# A nanobody against an Hsp20/alpha crystallin family protein

## The target surface

The surface covered by the binder was built from β-strands, adjoining loops and a short stretch of helix. It belonged to an Hsp20/alpha crystallin family protein from a Chloroflexota bacterium. All structures and changes in binding described here were computed, and none was measured.

Target sequence: MLLRSNRLFSFTQYVAWQPPTDVYETEDGLVVQVEIAGMRDGDLQVSLEDRLLVISGVRDDPAAERRAYHQMEIRSGEFRIELEIPIPVDARGIEAQYEDGFLRVILKRPVVVRVALSESE

Starting nanobody (VHH): QVQLQESGGGLVQAGGSLRLSCAASGRTFSIAAMGWFRQAPGKEREFVATVQWSVNLGVYADFVKGRFTLSRDNAKNMVYLQMNSLKPEDTAVYYCGAARSPSYSSSYGAYDYWGQGTQVTVSS

The predicted pose of the binder on its target:
Amino acid sequence: MLLRSNRLFSFTQYVAWQPPTDVYETEDGLVVQVEIAGMRDGDLQVSLEDRLLVISGVRDDPAAERRAYHQMEIRSGEFRIELEIPIPVDARGIEAQYEDGFLRVILKRPVVVRVALSESE
Amino acid sequence: QVQLQESGGGLVQAGGSLRLSCAASGRTFSIAAMGWFRQAPGKEREFVATVQWSVNLGVYADFVKGRFTLSRDNAKNMVYLQMNSLKPEDTAVYYCGAARSPSYSSSYGAYDYWGQGTQVTVSS
Repeated sequence: MLLRSNRLFSFTQYVAWQPPTDVYETEDGLVVQVEIAGMRDGDLQVSLEDRLLVISGVRDDPAAERRAYHQMEIRSGEFRIELEIPIPVDARGIEAQYEDGFLRVILKRPVVVRVALSESE
Repeated sequence: QVQLQESGGGLVQAGGSLRLSCAASGRTFSIAAMGWFRQAPGKEREFVATVQWSVNLGVYADFVKGRFTLSRDNAKNMVYLQMNSLKPEDTAVYYCGAARSPSYSSSYGAYDYWGQGTQVTVSS
């Protein structure tokens, strides 16, 4: 299973926490969707080199006036996701969107070709 | 209207480093991506690196091979290009561009605004 395989590999390399993440295919390519609320412009970092997608950042915890927790499950601090992309993608067509607490990284299939004969001129 | 101003170019020996800066001013809220392109004499303008603004997504041309690093300061609307291990073939005018859409931000045709350029010369 792609997710299980990637998580097993990535788990041995991660020190930071890992947000919930889905990876799914669309007609145009692959989408990586991360549930990561509370991020501001520029707080998320996304990179793709070859087939390694890295998503990282720091989610702050504004804990200044807390005395004690009675339950503590919301993760904070440094997070990192490393995924080996299972299909060929056009790195120059990669896009990312952050909206409603979700990061969506969109990886498009390579432009097939052939188009180059009449349109590249 | 967005205005872009590059700085940091100059003469450096092969193997050296330079840091280019690009400052954006004007209607900067509309910028979705900023990038660097370069043009050597007699050649076409070619993509170097770009960053999509809201999520710090960086894309680099293959010839960079880890030698250049993009960074940015959103509060100042600044993008930086740290260029290390420079080679004579990196000699060119480096242009900063800004795009209102993140789509195809590695293509020069996607950019709506350009700076005047800054000369980088790498001597052997």

Residues are numbered sequentially along each chain, without an antibody numbering scheme. Each mutant was made from the working design, the best up to that point, and compared with it.

## The CDR2 loop

The first edit, Q52R, replaced a neutral amide in the binder's CDR2 with a long, positively charged side chain. The starting design could not be placed reliably on the target, so Gln52, like all its other residues, had no known partners. The call for Q52R was that predicted binding went down. The mutant had no dependable placement either, leaving no contacts to explain the loss.

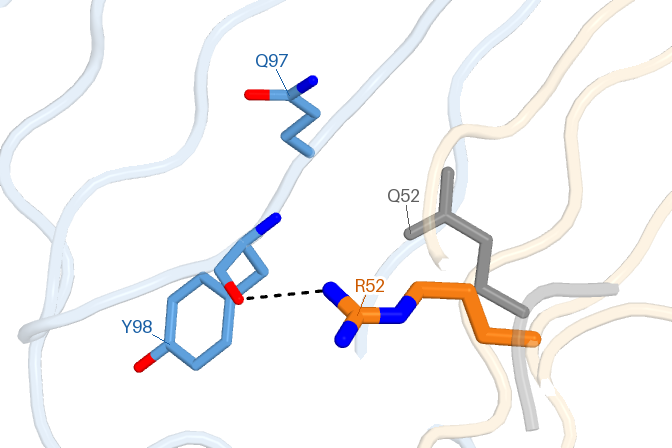
Q52R near target Gln97 and Tyr98, with the old side chain in gray, the new one in orange and target residues in blue. The close-ups each come from a single predicted structure, whose polar contacts are dashed; the text counts only contacts that most of the models share.

L57P exchanged the binder's Leu57, also in CDR2, for proline. The expectation was that this weakened binding. No clear binding mode emerged, though proline may have been costly because it restricts the backbone and offers less hydrophobic reach than leucine.

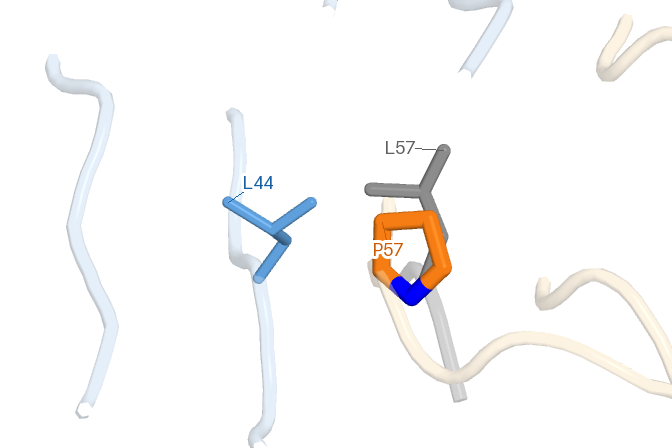
L57P beside target Leu44.

V55I lengthened the binder's Val55 by one carbon. Carrying it, the binder was predicted to bind worse than the working design. Its position remained uncertain, and the cost of so modest a change went unexplained.

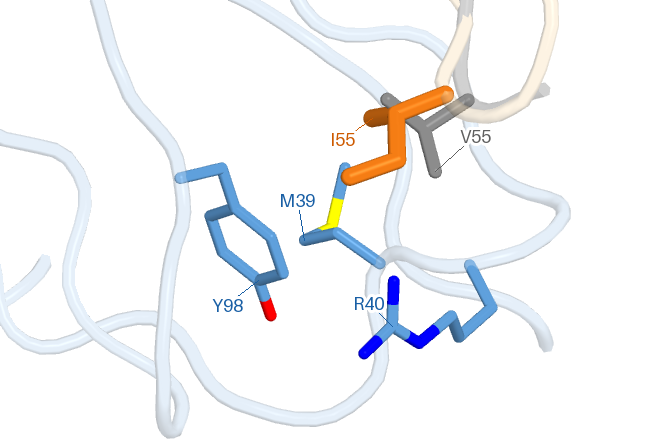
V55I with target Met39, Arg40 and Tyr98.

V55K put a flexible, charged lysine in place of the same valine. The computed call was a fall in binding. Again there was no trustworthy interface from which to read a cause.

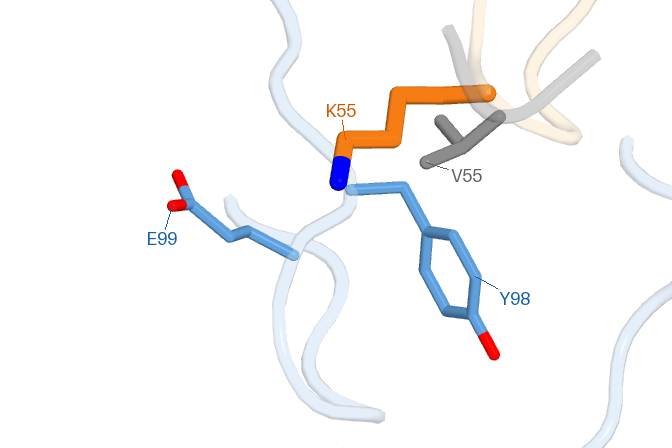
V55K near target Tyr98 and Glu99.

V55P replaced Val55 with a nonpolar ring of similar size. The model's guess was that binding stayed about the same. The placement was still unresolved, and the starting sequence remained the working design.

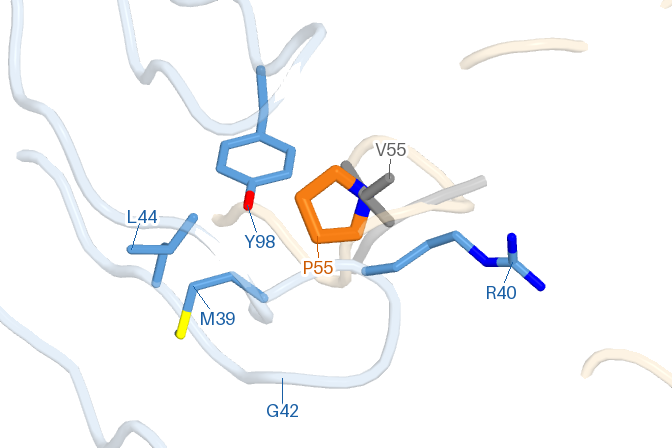
V55P with target Met39, Arg40, Leu44 and Tyr98.

L57F traded the binder's Leu57 for a larger, aromatic side chain. With this edit, the binder was expected to bind less well than the working design. No contacts could be assigned, but the result suggested that hydrophobicity alone was not enough here.

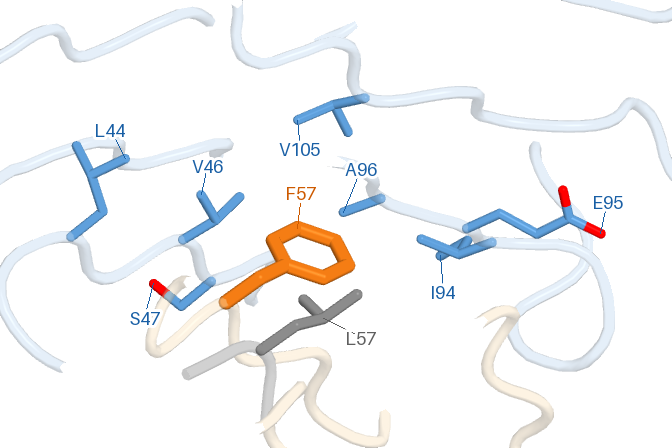
L57F among target Val46, Ile94, Glu95 and Ala96.

## The CDR loops and the target's strands

S103K changed the binder's Ser103, a CDR3 residue with no established partner, to lysine. The call was that predicted binding went up, and the mutant became the working design. The binder now had a defined position, in which Lys103 just grazed target Glu95. Attraction between their opposite charges may have helped, although so light a contact could not fully explain the gain.

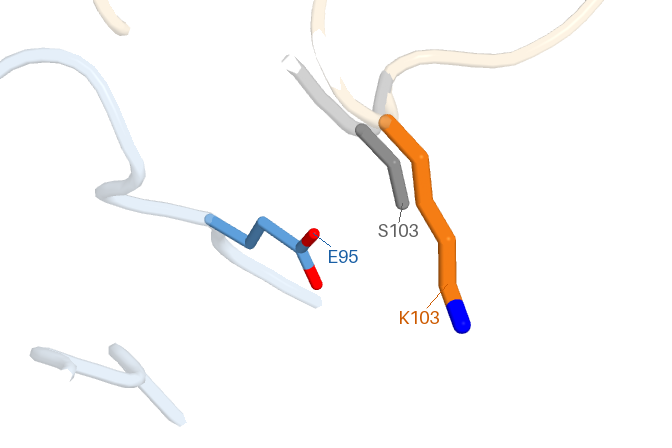
S103K beside target Glu95.

L57T put a small, polar threonine in place of the binder's Leu57, which now rested against target Val46, Ile94, Glu95 and Ala96. The prediction was that it weakened binding greatly. The mutant lost its defined position. Leucine probably fitted this largely nonpolar patch in a way that threonine could not, and the earlier losses with proline and phenylalanine likewise pointed to a need for its shape.

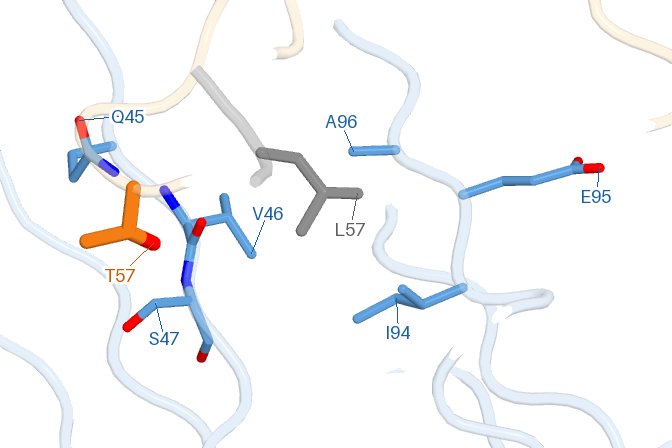
L57T with target Val46, Ile94, Glu95 and Ala96.

The next mutant combined S54N, V55F and Y104N. The binder's Ser54 had shared a backbone hydrogen bond with target Gly42, Val55 had lain against target Val46, Ala96 and Leu103, and Tyr104 in CDR3 had made no lasting contact. Carrying all three edits, the binder was predicted to bind better than the working design, and all three were kept.

Asn54 retained the bond to Gly42 and also leaned on target Asp41. Phe55 spread across target Leu44, Val46, Ala96, Gln97, Tyr98 and Leu103, and its backbone formed a hydrogen bond with that of Val46. Asn104 only brushed target Glu95. Elsewhere, the binder's Asn56 exchanged its bonds to the backbone of target Gly42 and Leu44, and its packing against Gln45, for a hydrogen bond to Gln45. The binder's Ser106 gained a hydrogen bond to the backbone of target Arg92. The broad reach of the phenyl ring was a plausible source of the gain, but the three contributions could not be separated.

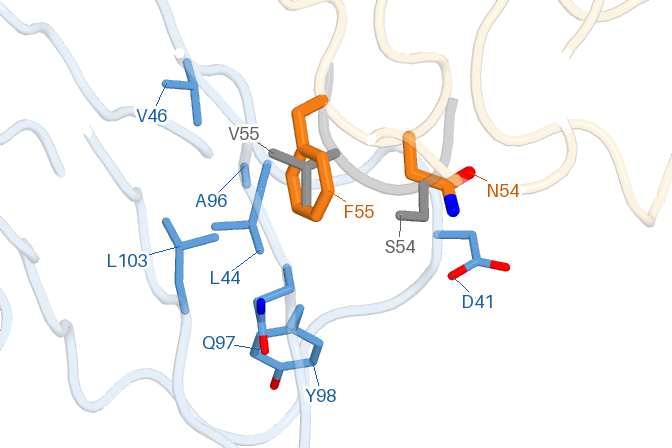
V55F and S54N with target Asp41, Leu44, Val46, Ala96, Tyr98 and Leu103.

I31L moved a methyl branch on the binder's Ile31, a CDR1 residue without a persistent target contact. The call was a steep drop in predicted binding. The mutant could no longer be placed with confidence. Contacts did not explain this, though an indirect effect on loop shape was possible.

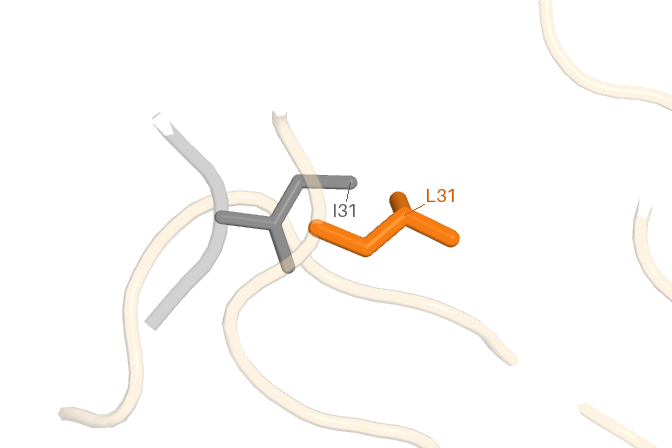
I31L, with no target residue close enough to be drawn.

N54Y, L57I and N104L came together. In the working design, Asn54 met target Asp41 and Gly42, Leu57 sat against target Val46, Ile94 and Glu95, and Asn104 lightly touched Glu95. The model's guess was that the combination weakened binding. The binder took a different orientation, with Tyr54 skimming target Arg40 and Ile57 lying on target Leu44 and Tyr98. Leu104 packed against target Ala96 and shared a backbone hydrogen bond with it. The new contacts apparently did not repay those given up, and no single edit could be blamed.

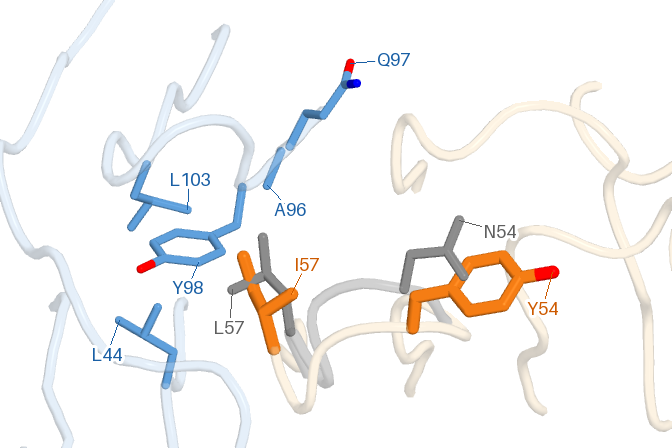
L57I and N54Y with target Leu44, Ala96, Gln97, Tyr98 and Leu103.

F55R substituted arginine for the binder's Phe55, which covered target Leu44, Val46, Ala96, Gln97, Tyr98 and Leu103. Carrying it, the binder was expected to bind far worse than the working design. No reliable arrangement survived. The likely reason was that a charged group is costly to strip of water against such a nonpolar surface.

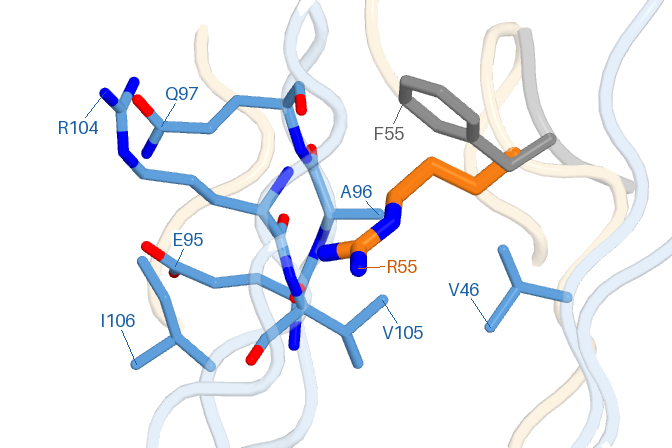
F55R near target Val46, Glu95, Ala96 and Gln97.

N54H, F55K and L57F altered three CDR2 residues at once: Asn54 by target Asp41 and Gly42, Phe55 on the strands, and Leu57 by target Val46, Ile94 and Glu95. The computed call was that binding fell sharply. The new residues had no dependable contacts. Both lysine at 55 and phenylalanine at 57 had fared poorly in the starting design, so either might have contributed, as might the histidine.

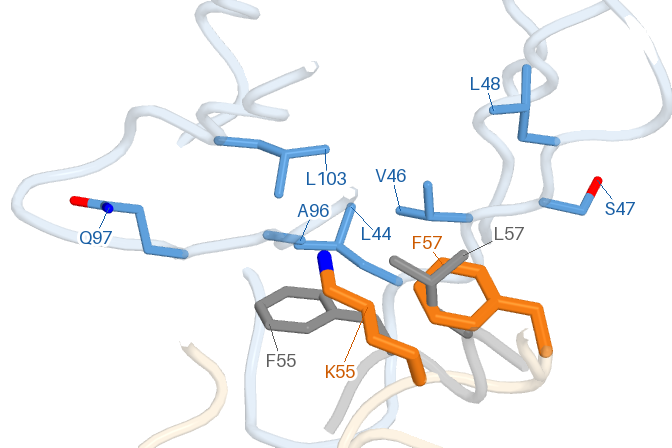
F55K and L57F with target Leu44, Val46, Ala96 and Leu103.

## Binder position 54 and its surroundings

N54T replaced the binder's Asn54, which packed against target Asp41 and bonded through its backbone to Gly42. The expectation was that it weakened binding severely. The binder's position became uncertain. Threonine branches close to the backbone and may have disturbed the local shape of the loop.

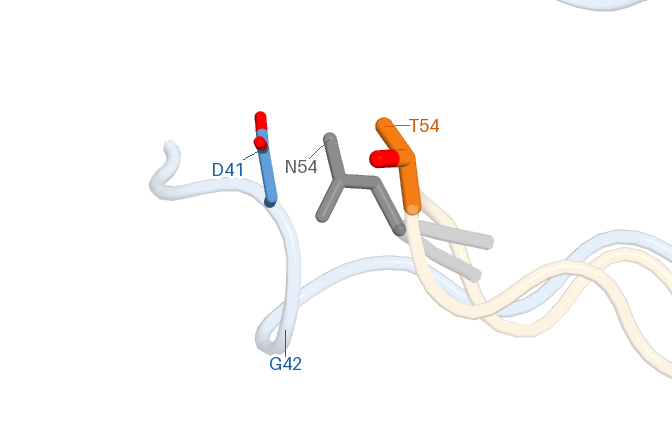
N54T beside target Asp41 and Gly42.

G58M added a long side chain at the binder's Gly58, a CDR2 residue with no regular target partner. With methionine there, the binder was predicted to bind better than the working design, and the edit was carried forward. Met58 made only glancing contact with target Val46, too little to explain the result. Replacing a flexible glycine may have steadied the backbone next to Leu57.

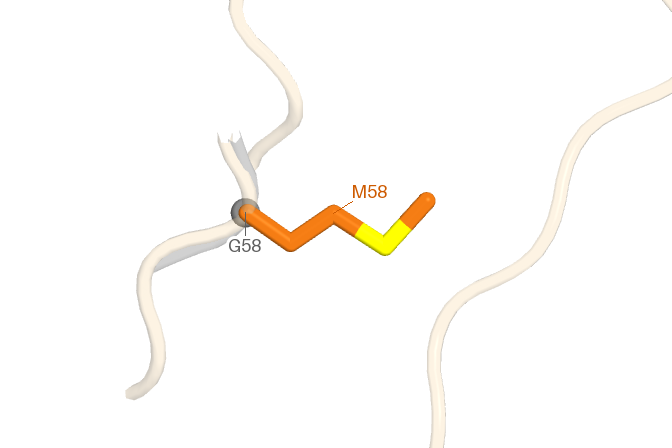
G58M, with no target residue near enough to be drawn.

Another mutant joined N56V, K103E and N104Y. The binder's Asn56 had been hydrogen-bonded to target Gln45, Lys103 had lain against target Glu95, and Asn104 had just reached target Glu95 and Lys108. The call was a large loss of predicted binding. The binder sat differently, with Val56 on target Met39, Arg40 and Tyr98, and Tyr104 packed and backbone-bonded to target Ala96. Glu103 lay close to the similarly negative target Glu95. Charge repulsion and removal of the Asn56 amide were both plausible causes, but neither was tested alone.

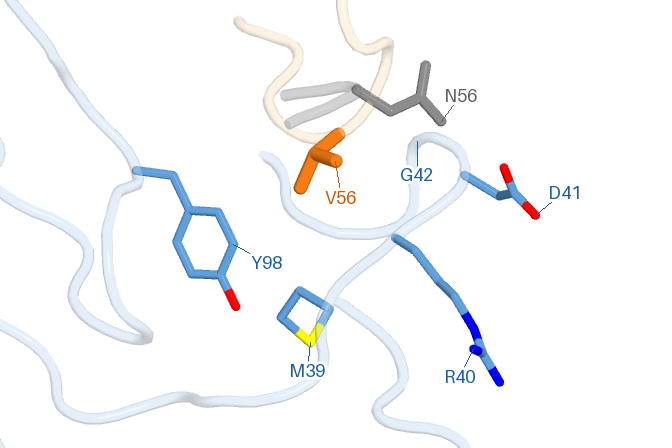
N56V with target Met39, Arg40, Asp41, Gly42 and Tyr98.

N54F placed a phenyl ring where the binder's Asn54 had met target Asp41 and Gly42. The model's guess was that this strengthened binding, and the mutant became the working design. Phe54 nestled against target Met39, Arg40, Asp41, Leu44 and Tyr98, while the bond to Gly42 disappeared and the binder's Phe55 gave up Leu44. The wider packing, which spanned loop and strands, probably outweighed those losses. The similar tyrosine had appeared here in a losing mutant, but with two other edits and in another orientation.

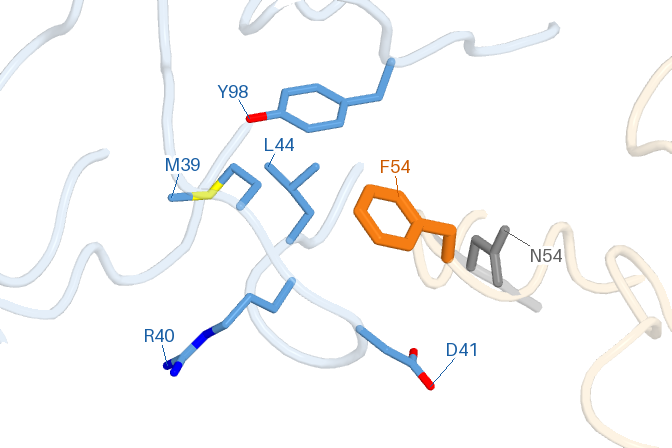
N54F among target Met39, Arg40, Asp41, Leu44 and Tyr98.

F54S restored the starting serine, withdrawing the ring from those same target residues. Carrying it, the binder was predicted to bind far worse than the working design. Ser54 scarcely reached target Asp41, and the binder shifted. Phe55 picked up target Asp41 and Leu44, and Leu57 picked up Glu95. However, the binder lost hydrogen bonds from Gln52 to the backbone of target Ala96 and from Asn56 to target Gln45, along with the packing of Val59 on target Arg92. The ring therefore seemed to help hold the rest of CDR2 in register.

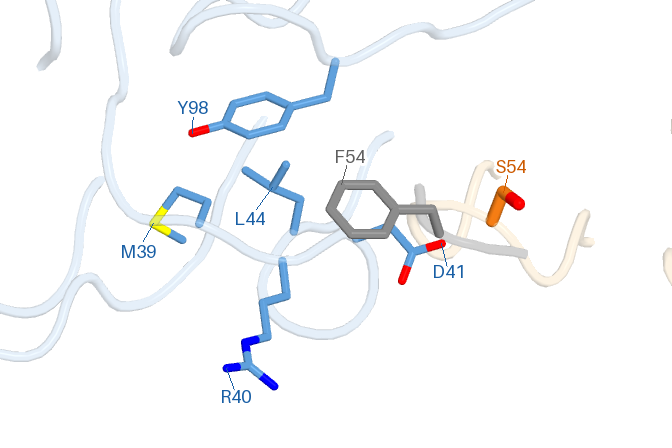
F54S with target Met39, Arg40, Asp41, Leu44 and Tyr98.

## The whole interface

The best design overall carried S54F, V55F, G58M, S103K and Y104N. Its predicted binding was far better than that of the starting nanobody, and its interface was modelled with confidence.

Final sequence: QVQLQESGGGLVQAGGSLRLSCAASGRTFSIAAMGWFRQAPGKEREFVATVQWFFNLMVYADFVKGRFTLSRDNAKNMVYLQMNSLKPEDTAVYYCGAARSPKNSSSYGAYDYWGQGTQVTVSS

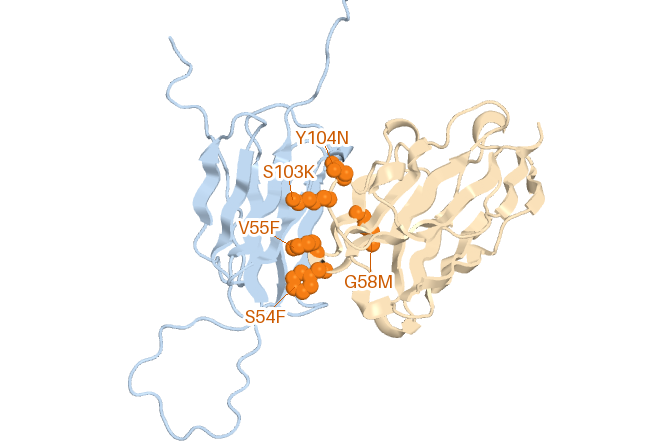
The final complex, with the target in pale blue, the binder in pale orange and side chains that differ from the start as orange spheres.

The predictions favored a binder that met this target mainly through three hydrophobic CDR2 residues. Phe54 covered the target's Met39 to Asp41 loop, together with Leu44 and Tyr98. Phe55 lay on target Ala96, Gln97, Tyr98 and Leu103 and paired its backbone with that of Val46. Leu57 fitted against target Val46 and Ile94.

Polar residues surrounded this core. The binder's Gln52 hydrogen-bonded to the backbone of target Ile94 and Ala96, and Asn56 to target Gln45. In CDR3, Lys103 packed against target Glu95, to which Asn104 made a backbone hydrogen bond. Ser106 bonded to the backbone of target Arg92 and joined the binder's Val59 and framework Phe47 in packing around that residue.

In short, the predictions favored phenyl rings at binder positions 54 and 55, leucine at 57, retained amides at 52 and 56, methionine over glycine at 58 and lysine over serine at 103. They disfavored serine or threonine at 54, positive charge at 52 or 55, every replacement tried at 57 and, less certainly, an acidic residue facing target Glu95. They also favored keeping the binder's Ile31, where even a conservative edit to a residue with no lasting target contact was costly.